# Nanobody design against a Petrotoga ParE-like toxin

The starting design was a 123-residue nanobody set against a ParE-like toxin domain protein from a type II toxin-antitoxin system of Petrotoga. All structures and effects below came from computer prediction, not measurement.

Target sequence: MGEREENLQELSPKQLKEEIIKALENQPFPIFKRSLKNINNRNLLLKILESVLEINYDYTIGEMKTGNLRGIRAYKFIHDSVSYRLSYYVVNDGKIIITYIDIMKREDSYDNLKKYFQSRKSVLKQINEKGI

Starting nanobody, numbered sequentially rather than by an antibody scheme: QVQLVETGGGLVQAGGSLRLSCVASGGINRFLSMGWFRQAPGKERDFVAGILIYTGSTYYQDSVKGRFTISRDNAKNTVYLQMNSLKPEDTAVYYCKARPRGGGDDGDRADVWGRGTLVTVSS

Predicted complex (target, then binder):
């Protein structure tokens, strides 16, 4: 620890959520905002912001899913010994476009993605076809 | 291995202006945030202004709002502090600080500090 508290000078959870949304280059899926709304731990929000920035700089750091979820990438990070997944997909339409899907704990991630896309099969098909 | 080098300090009369620069070797995009802190003689080092590198959002201590502006120039790997309407109580050594971005399993990295630049505001 340094001589002073290391932080962005008391950014509140609300301010951190605003910064996370700002850091997304495209509208995320609605479930992303819903999941983010339910997170109030400041250090977890900082970790999410850091993770979004790393993905924005190098989208390949998230592992590509296989099978039914092909095209979706998941970036893993750890906070307080809990493993999380930040899911997104990437298309190349003249330039790299990153769209964020959700933030979830590891144990929930695969099943939650499958449930979410059960009513959104046309969107998933586009991700399967175009996702890189 | 990253170094921060501050320039632009000096002696200025009250009401005057100065612009501080902080050049980051290796570029500023590797950082989550950068900011300025100051330490007056006999005082603890205090936050002045900060900027989130990716979004450009800025944050200020209340005592400098409206007088100081933090900005960045990615092409020059530089963060600036424009200080206007300077007061004698702004006299301090000003330090640039940068917080590295996290990366996978390397999430806990130490902040980087510059060596500081002295600003003296005479009455």
């Amino acid at each position: 620890m340094g001589e002073r508290e290391e932080n962005l000078q008391e950014l509140s959870p609300k301010q951190l959520k605003e910064e996370i949304i700002k850091a997304l280059e495209n509208q995320p899926f609605p479930i992303f905002k819903r999941s983010l709304k339910n997170i109030n731990n400041r250090n977890l929000l900082l970790k999410i912001l850091e993770s979004v920035l790393e993905i924005n700089y190098d989208y390949t750091i998230g592992e590509m899913k296989t099978g039914n979820l092909r095209g979706i990438r998941a970036y893993k990070f750890i906070h307080d010994s809990v493993s999380y997944r930040l899911s997104y997909y990437v298309v190349n339409d003249g330039k790299i476009i990153i769209t964020y899907i959700d933030i979830m704990k590891r144990e929930d991630s695969y099943d939650n993605l499958k449930k979410y896309f059960q009513s959104r099969k046309s969107v998933l098909k586009q991700i399967n076809e175009k996702g890189i | 291995q990253v170094q921060l080098v501050e320039t632009g300090g000096g002696l200025v009369q009250a009401g005057g202006s100065l612009r501080l620069s902080c050049v980051a070797s290796g570029g500023i995009n590797r950082f989550l945030s950068m900011g300025w802190f100051r330490q007056a003689p006999g005082k603890e080092r205090d936050f002045v202004a900060g900027i989130l590198i990716y979004t450009g959002s800025t944050y200020y201590q209340d005592s400098v709002k409206g007088r100081f502006t933090i900005s960045r120039d990615n092409a020059k790997n530089t963060v600036y502090l424009q200080m206007n309407s300077l007061k004698p109580e702004d006299t301090a050594v000003y330090y640039c600080k940068a917080r590295p971005r996290g990366g996978g399993d390397d999430g806990d990295r130490a902040d980087v500090w510059g060596r500081g630049t002295l600003v003296t505001v005479s009455s």

The nanobody sat mainly across two target helices. Its CDR2 loop reached Glu19, Lys22 and Ala23 on one and Leu53, Asn56 and Tyr57 on the other. Leu32 of CDR1 also rested on the second helix, while Arg99 and Arg101 of CDR3 paired with target glutamates.

Each step changed the nanobody and was compared with the parent, the best design up to that point.

## Where CDR2 and CDR3 meet the helices

Step 1 changed tyrosine 54 to serine and arginine 101 to lysine, and scored far below the parent. Tyr54 had lain against target Ala23, Leu53, Asn56 and Tyr57, hydrogen bonding to Glu25 and Asn56. Arg101 had formed a salt bridge with target Glu54 and touched Tyr57. The variant could not be placed reliably, and either change might have been responsible.

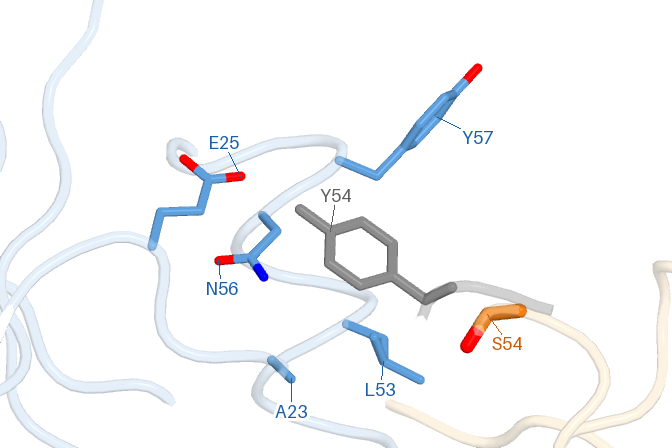
Tyrosine 54 to serine near target Glu25, Leu53 and Asn56, with the old side chain gray, the new one orange and target residues blue. The close-ups each come from a single predicted structure, whose polar contacts are dashed; only those that persist from model to model count as bonds in the text.

Step 2, tyrosine 54 to phenylalanine with glycine 104 to tyrosine, was predicted to be very harmful. It removed the hydroxyl at 54 and added bulk where the Gly104 backbone had bonded to target Tyr75. No dependable binding mode emerged.

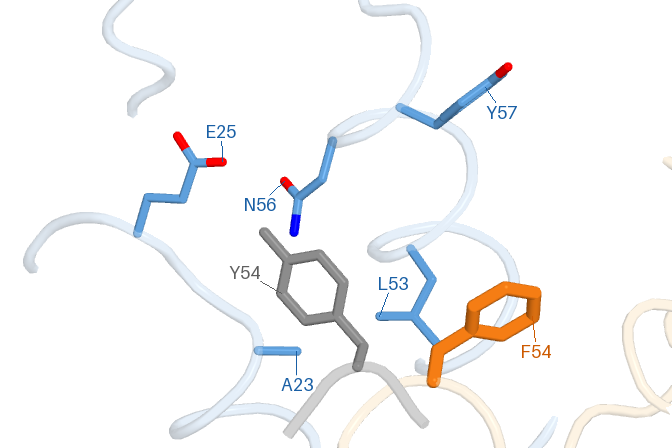
Tyrosine 54 to phenylalanine among target Ala23, Glu25, Leu53, Asn56 and Tyr57.

In step 3, tyrosine 54 to phenylalanine alone scored far below the parent, again with an uncertain placement. Only the hydroxyl was missing, which suggested that its hydrogen bonds to target Glu25 and Asn56 helped locate CDR2.

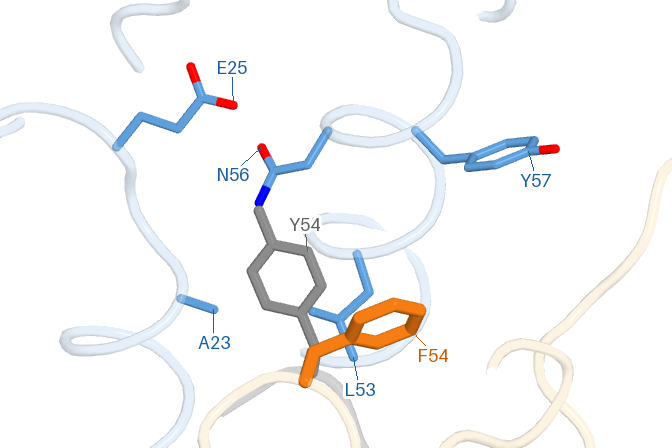
Tyrosine 54 to phenylalanine beside target Glu25 and Asn56.

Glycine 104 to tyrosine by itself, in step 4, was predicted to be harmless but no help. Its backbone bonded to target Lys47 instead of Tyr75. The nanobody shifted, costing Arg99 its salt bridge with target Glu50 and Arg101 its packing on Glu54. The change at 54 was thus enough to explain step 2.

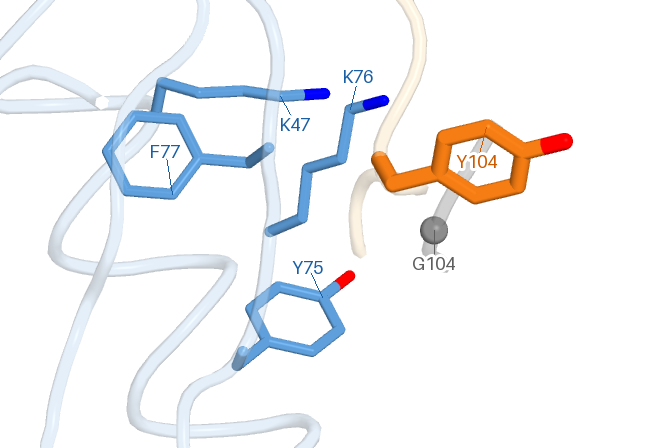
Glycine 104 to tyrosine near target Lys47, Tyr75, Lys76 and Phe77.

Step 5 changed tyrosine 54 to leucine and scored below the parent, with no trustworthy pose. Leucine is hydrophobic but lacks both ring and hydroxyl, so it probably could not link target Leu53 to the polar residues nearby.

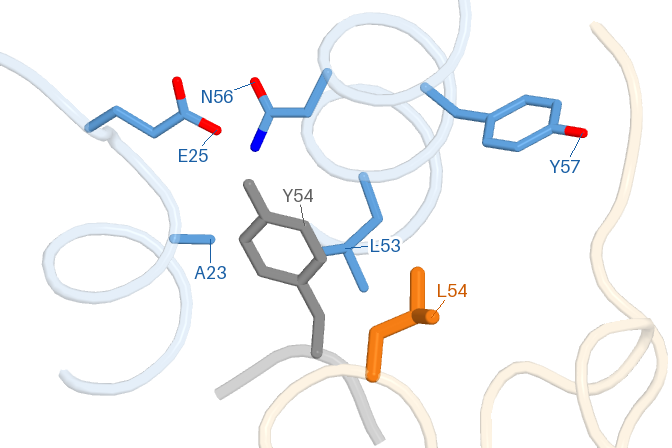
Tyrosine 54 to leucine near target Ala23, Leu53 and Tyr57.

## Polar contacts with the target's glutamates

Step 6 combined serine 57 to aspartate with arginine 99 to asparagine and was predicted to be strongly harmful. Ser57 had hydrogen bonded to target Glu19 and Lys22, and Arg99 had paired with Glu6 and Glu50. The complex became uncertain. Both changes made the nanobody more negative beside acidic residues, a plausible cause, though neither was tested alone.

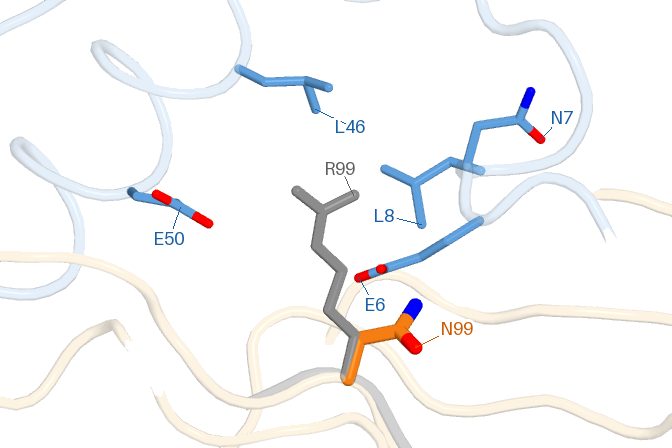
Arginine 99 to asparagine, laid onto the parent's pose, near target Glu6, Leu46 and Glu50.

Lysine 97 to histidine, step 7, scored level with the parent. This CDR3 lysine had only grazed target Glu6 and Asn7, and histidine grazed Gln9, so little seemed at stake. The pose moved, and the same two arginine contacts were lost as in step 4.

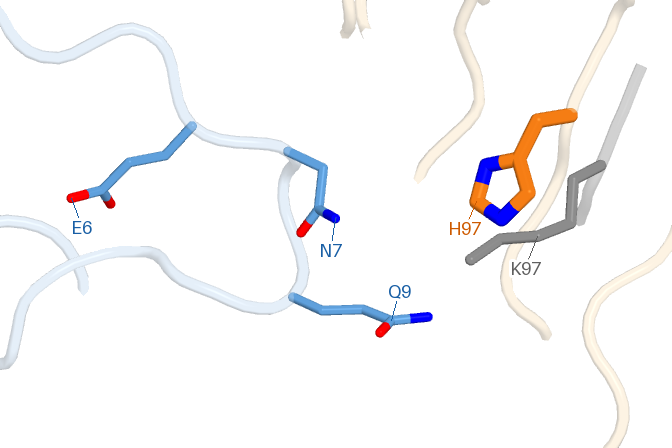
Lysine 97 to histidine near target Glu6, Asn7 and Gln9.

Step 8, aspartate 111 to glutamate, made no real difference to the prediction. Asp111 in CDR3 had sat against the like charge of target Glu6, which the glutamate only brushed. The nanobody shifted and Arg99 gained a salt bridge with target Glu5, without net benefit. The starting design remained the parent.

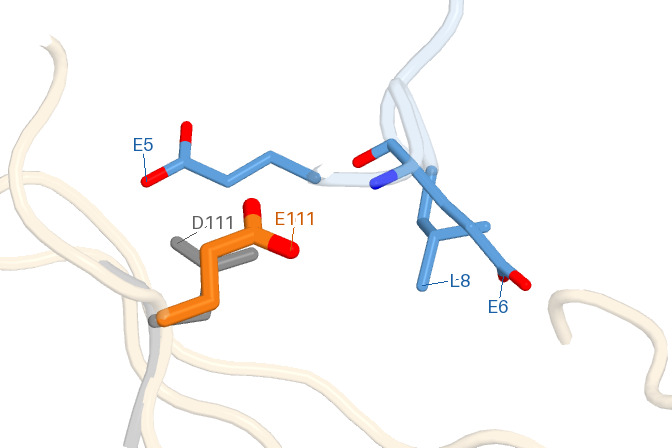
Aspartate 111 to glutamate near target Glu5, Glu6 and Leu8.

## The CDR2 loop

Tyrosine 54 to lysine, in step 9, scored far below the parent and gave no reliable complex. Lysine could in principle pair with target Glu25, but its flexible chain was presumably a poor substitute for a ring against Leu53 and Tyr57.

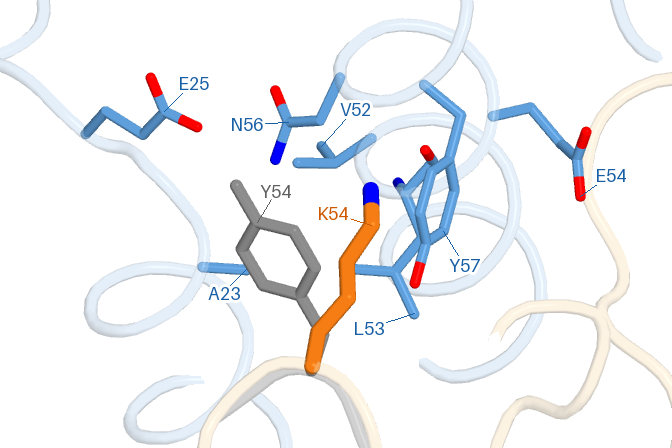
Tyrosine 54 to lysine, laid onto the parent's pose, near target Glu25, Leu53, Asn56 and Tyr57.

Step 10 changed threonine 55 to tyrosine and was predicted to be very harmful. Thr55 had nestled against target Lys22 and Ala23 while hydrogen bonding to Glu19. The variant found no convincing position, perhaps because the ring was too large to sit so close to the helix.

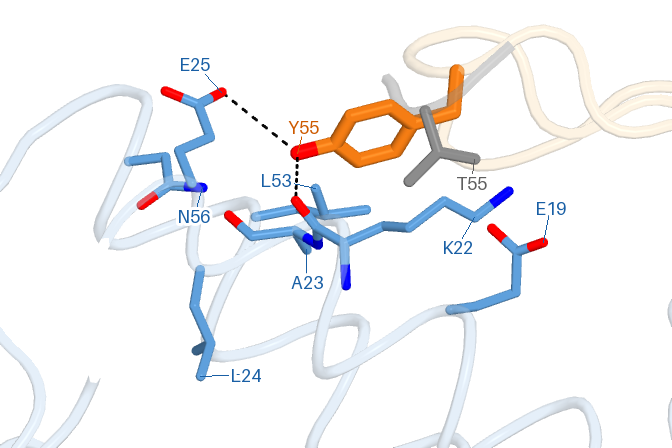
Threonine 55 to tyrosine near target Glu19, Lys22 and Ala23.

Step 11 changed leucine 52 to phenylalanine and scored above the parent. Leu52 had touched target Leu8 and Glu19, whereas Phe52 reached Leu11, Leu16, Glu19 and Leu49. The nanobody's Thr55 also settled against target Glu19. The larger ring appeared to fill a hydrophobic patch between the helices, and this variant became the parent.

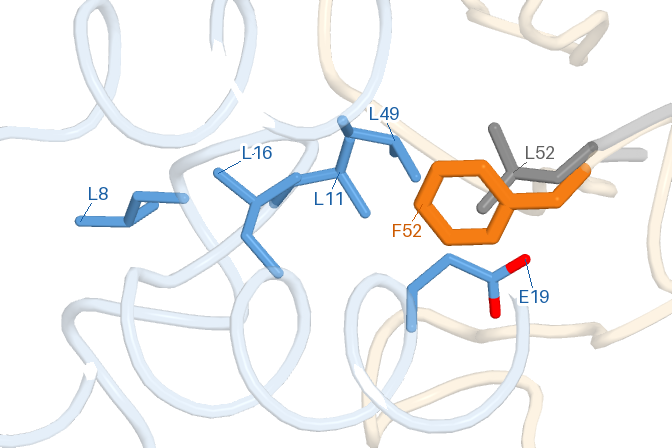
Leucine 52 to phenylalanine among target Leu8, Leu11, Leu16, Glu19 and Leu49.

Serine 57 to tyrosine, step 12, scored far below that parent, with its placement left in doubt. Tyrosine carries its hydroxyl much farther from the backbone, probably too far to reproduce serine's bonds to target Glu19 and Lys22.

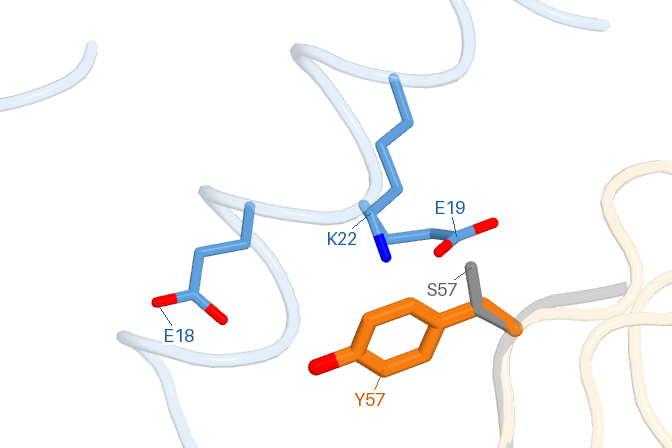
Serine 57 to tyrosine, laid onto the parent's pose, near target Glu18, Glu19 and Lys22.

Step 13 tried tyrosine 54 to phenylalanine with Phe52 present, and it was predicted to be harmful. In this parent, Tyr54 bonded to target Glu25 and lay against Glu25, Leu53 and Asn56. Phenylalanine kept only the Leu53 contact. The pose shifted and Thr55 lost its packing on target Glu19 and Lys22, again suggesting that the hydroxyl steadied the loop.

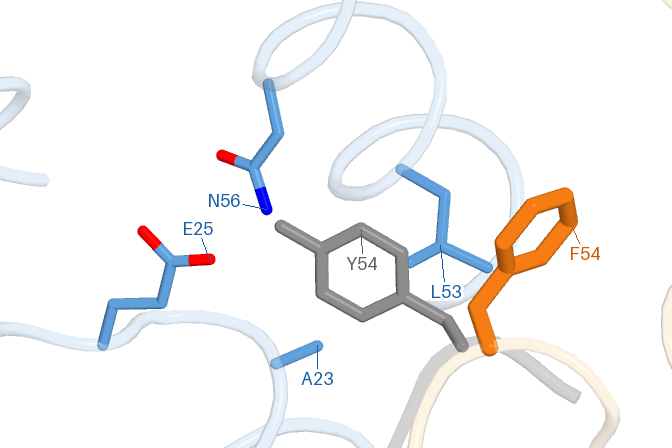
Tyrosine 54 to phenylalanine near target Ala23, Glu25, Leu53 and Asn56.

## CDR1 and the middle of CDR3

Step 14 changed serine 33 to asparagine and glycine 103 to arginine, and scored far above the parent. Ser33 had hardly reached target Glu10, while Asn33 hydrogen bonded to it. Gly103 had made no lasting contact, while Arg103 formed salt bridges with target Glu54 and Asp58 and lay against Ile61. Leu32 and Arg101 also gained packing on target Leu53 and Glu50, respectively. Both new side chains suited their acidic partners, so the credit could not be divided. The pair was carried forward alongside Phe52.

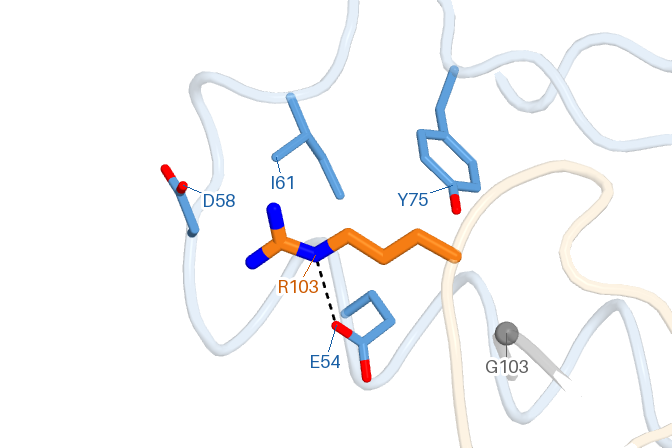
Glycine 103 to arginine near target Glu54, Asp58 and Ile61, with the old binder laid onto the new pose.

Arginine 103 to lysine with aspartate 105 to isoleucine, step 15, was predicted to be harmful. Lys103 lost both salt bridges and made only a backbone bond to target Glu50. Asp105 had rested on target Ile78, but isoleucine merely skimmed Lys47, Glu50 and Tyr75. The packing gained by Leu32 and Arg101 disappeared, as did Gly102's backbone bond to target Glu50. Arginine's broad charged group may span two carboxylates better than lysine's amine, but the change at 105 could also have been responsible.

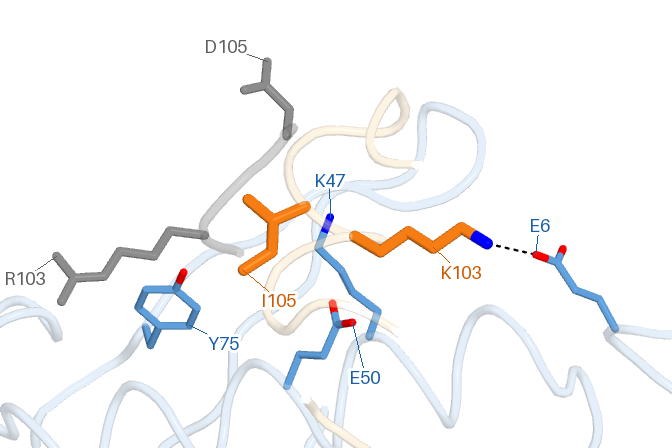
Arginine 103 to lysine and aspartate 105 to isoleucine near target Lys47, Glu50 and Tyr75, with the old binder laid onto the new pose.

Step 16, glycine 102 to glutamate, scored far below the parent. Glycine's backbone bond to target Glu50 vanished, and the glutamate found no stable partner. As the nanobody shifted, Arg99 and Arg109 gained salt bridges with target Glu50 and Glu54, but Leu32, Asn33 and Phe52 lost contact with target Leu49, Glu10 and Leu16, respectively. Charge repulsion or the loss of glycine's flexibility could explain this.

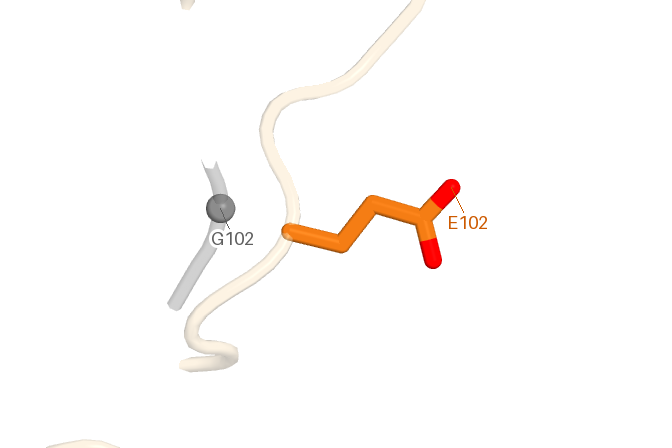
Glycine 102 to glutamate, with the old binder laid onto the new pose and no target residue close enough to draw.

## The interface as a whole

The best design came from step 14 and carried Asn33, Phe52 and Arg103. It scored far above the start, with a confidently predicted interface.

Final nanobody: QVQLVETGGGLVQAGGSLRLSCVASGGINRFLNMGWFRQAPGKERDFVAGIFIYTGSTYYQDSVKGRFTISRDNAKNTVYLQMNSLKPEDTAVYYCKARPRGRGDDGDRADVWGRGTLVTVSS

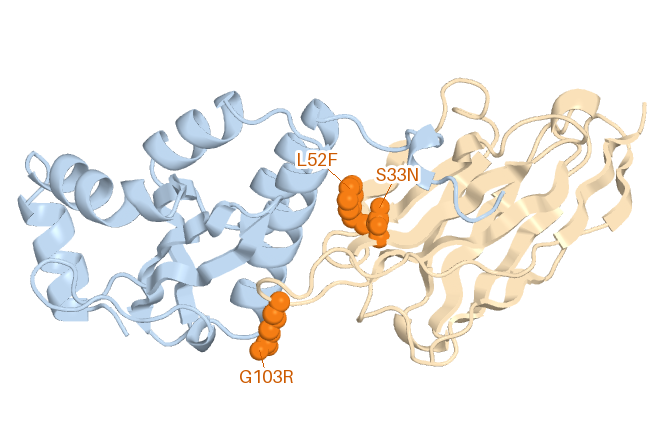
The final complex, with the target pale blue, the nanobody pale orange and side chains that differ from the start as orange spheres.

The predictions favored a hydrophobic center with polar and positive groups around it. Nanobody Phe52 and Leu32 covered the target's leucines. Position 54 needed tyrosine's ring and hydroxyl together, and the small hydroxyl residues at 55 and 57 suited target Glu19 and Lys22.

Arginines at 101 and 103 matched target Glu54 and Asp58, with Gly102 bonding to Glu50 between them. Target Glu10 ended up hydrogen bonded to nanobody Asn33 and Tyr59, paired with Lys97 and Arg99, and flanked by framework Phe37 and Phe47.

The predictions argued against replacing Tyr54, putting bulky rings at 55 or 57, and adding negative charge at 102 beside this acidic surface.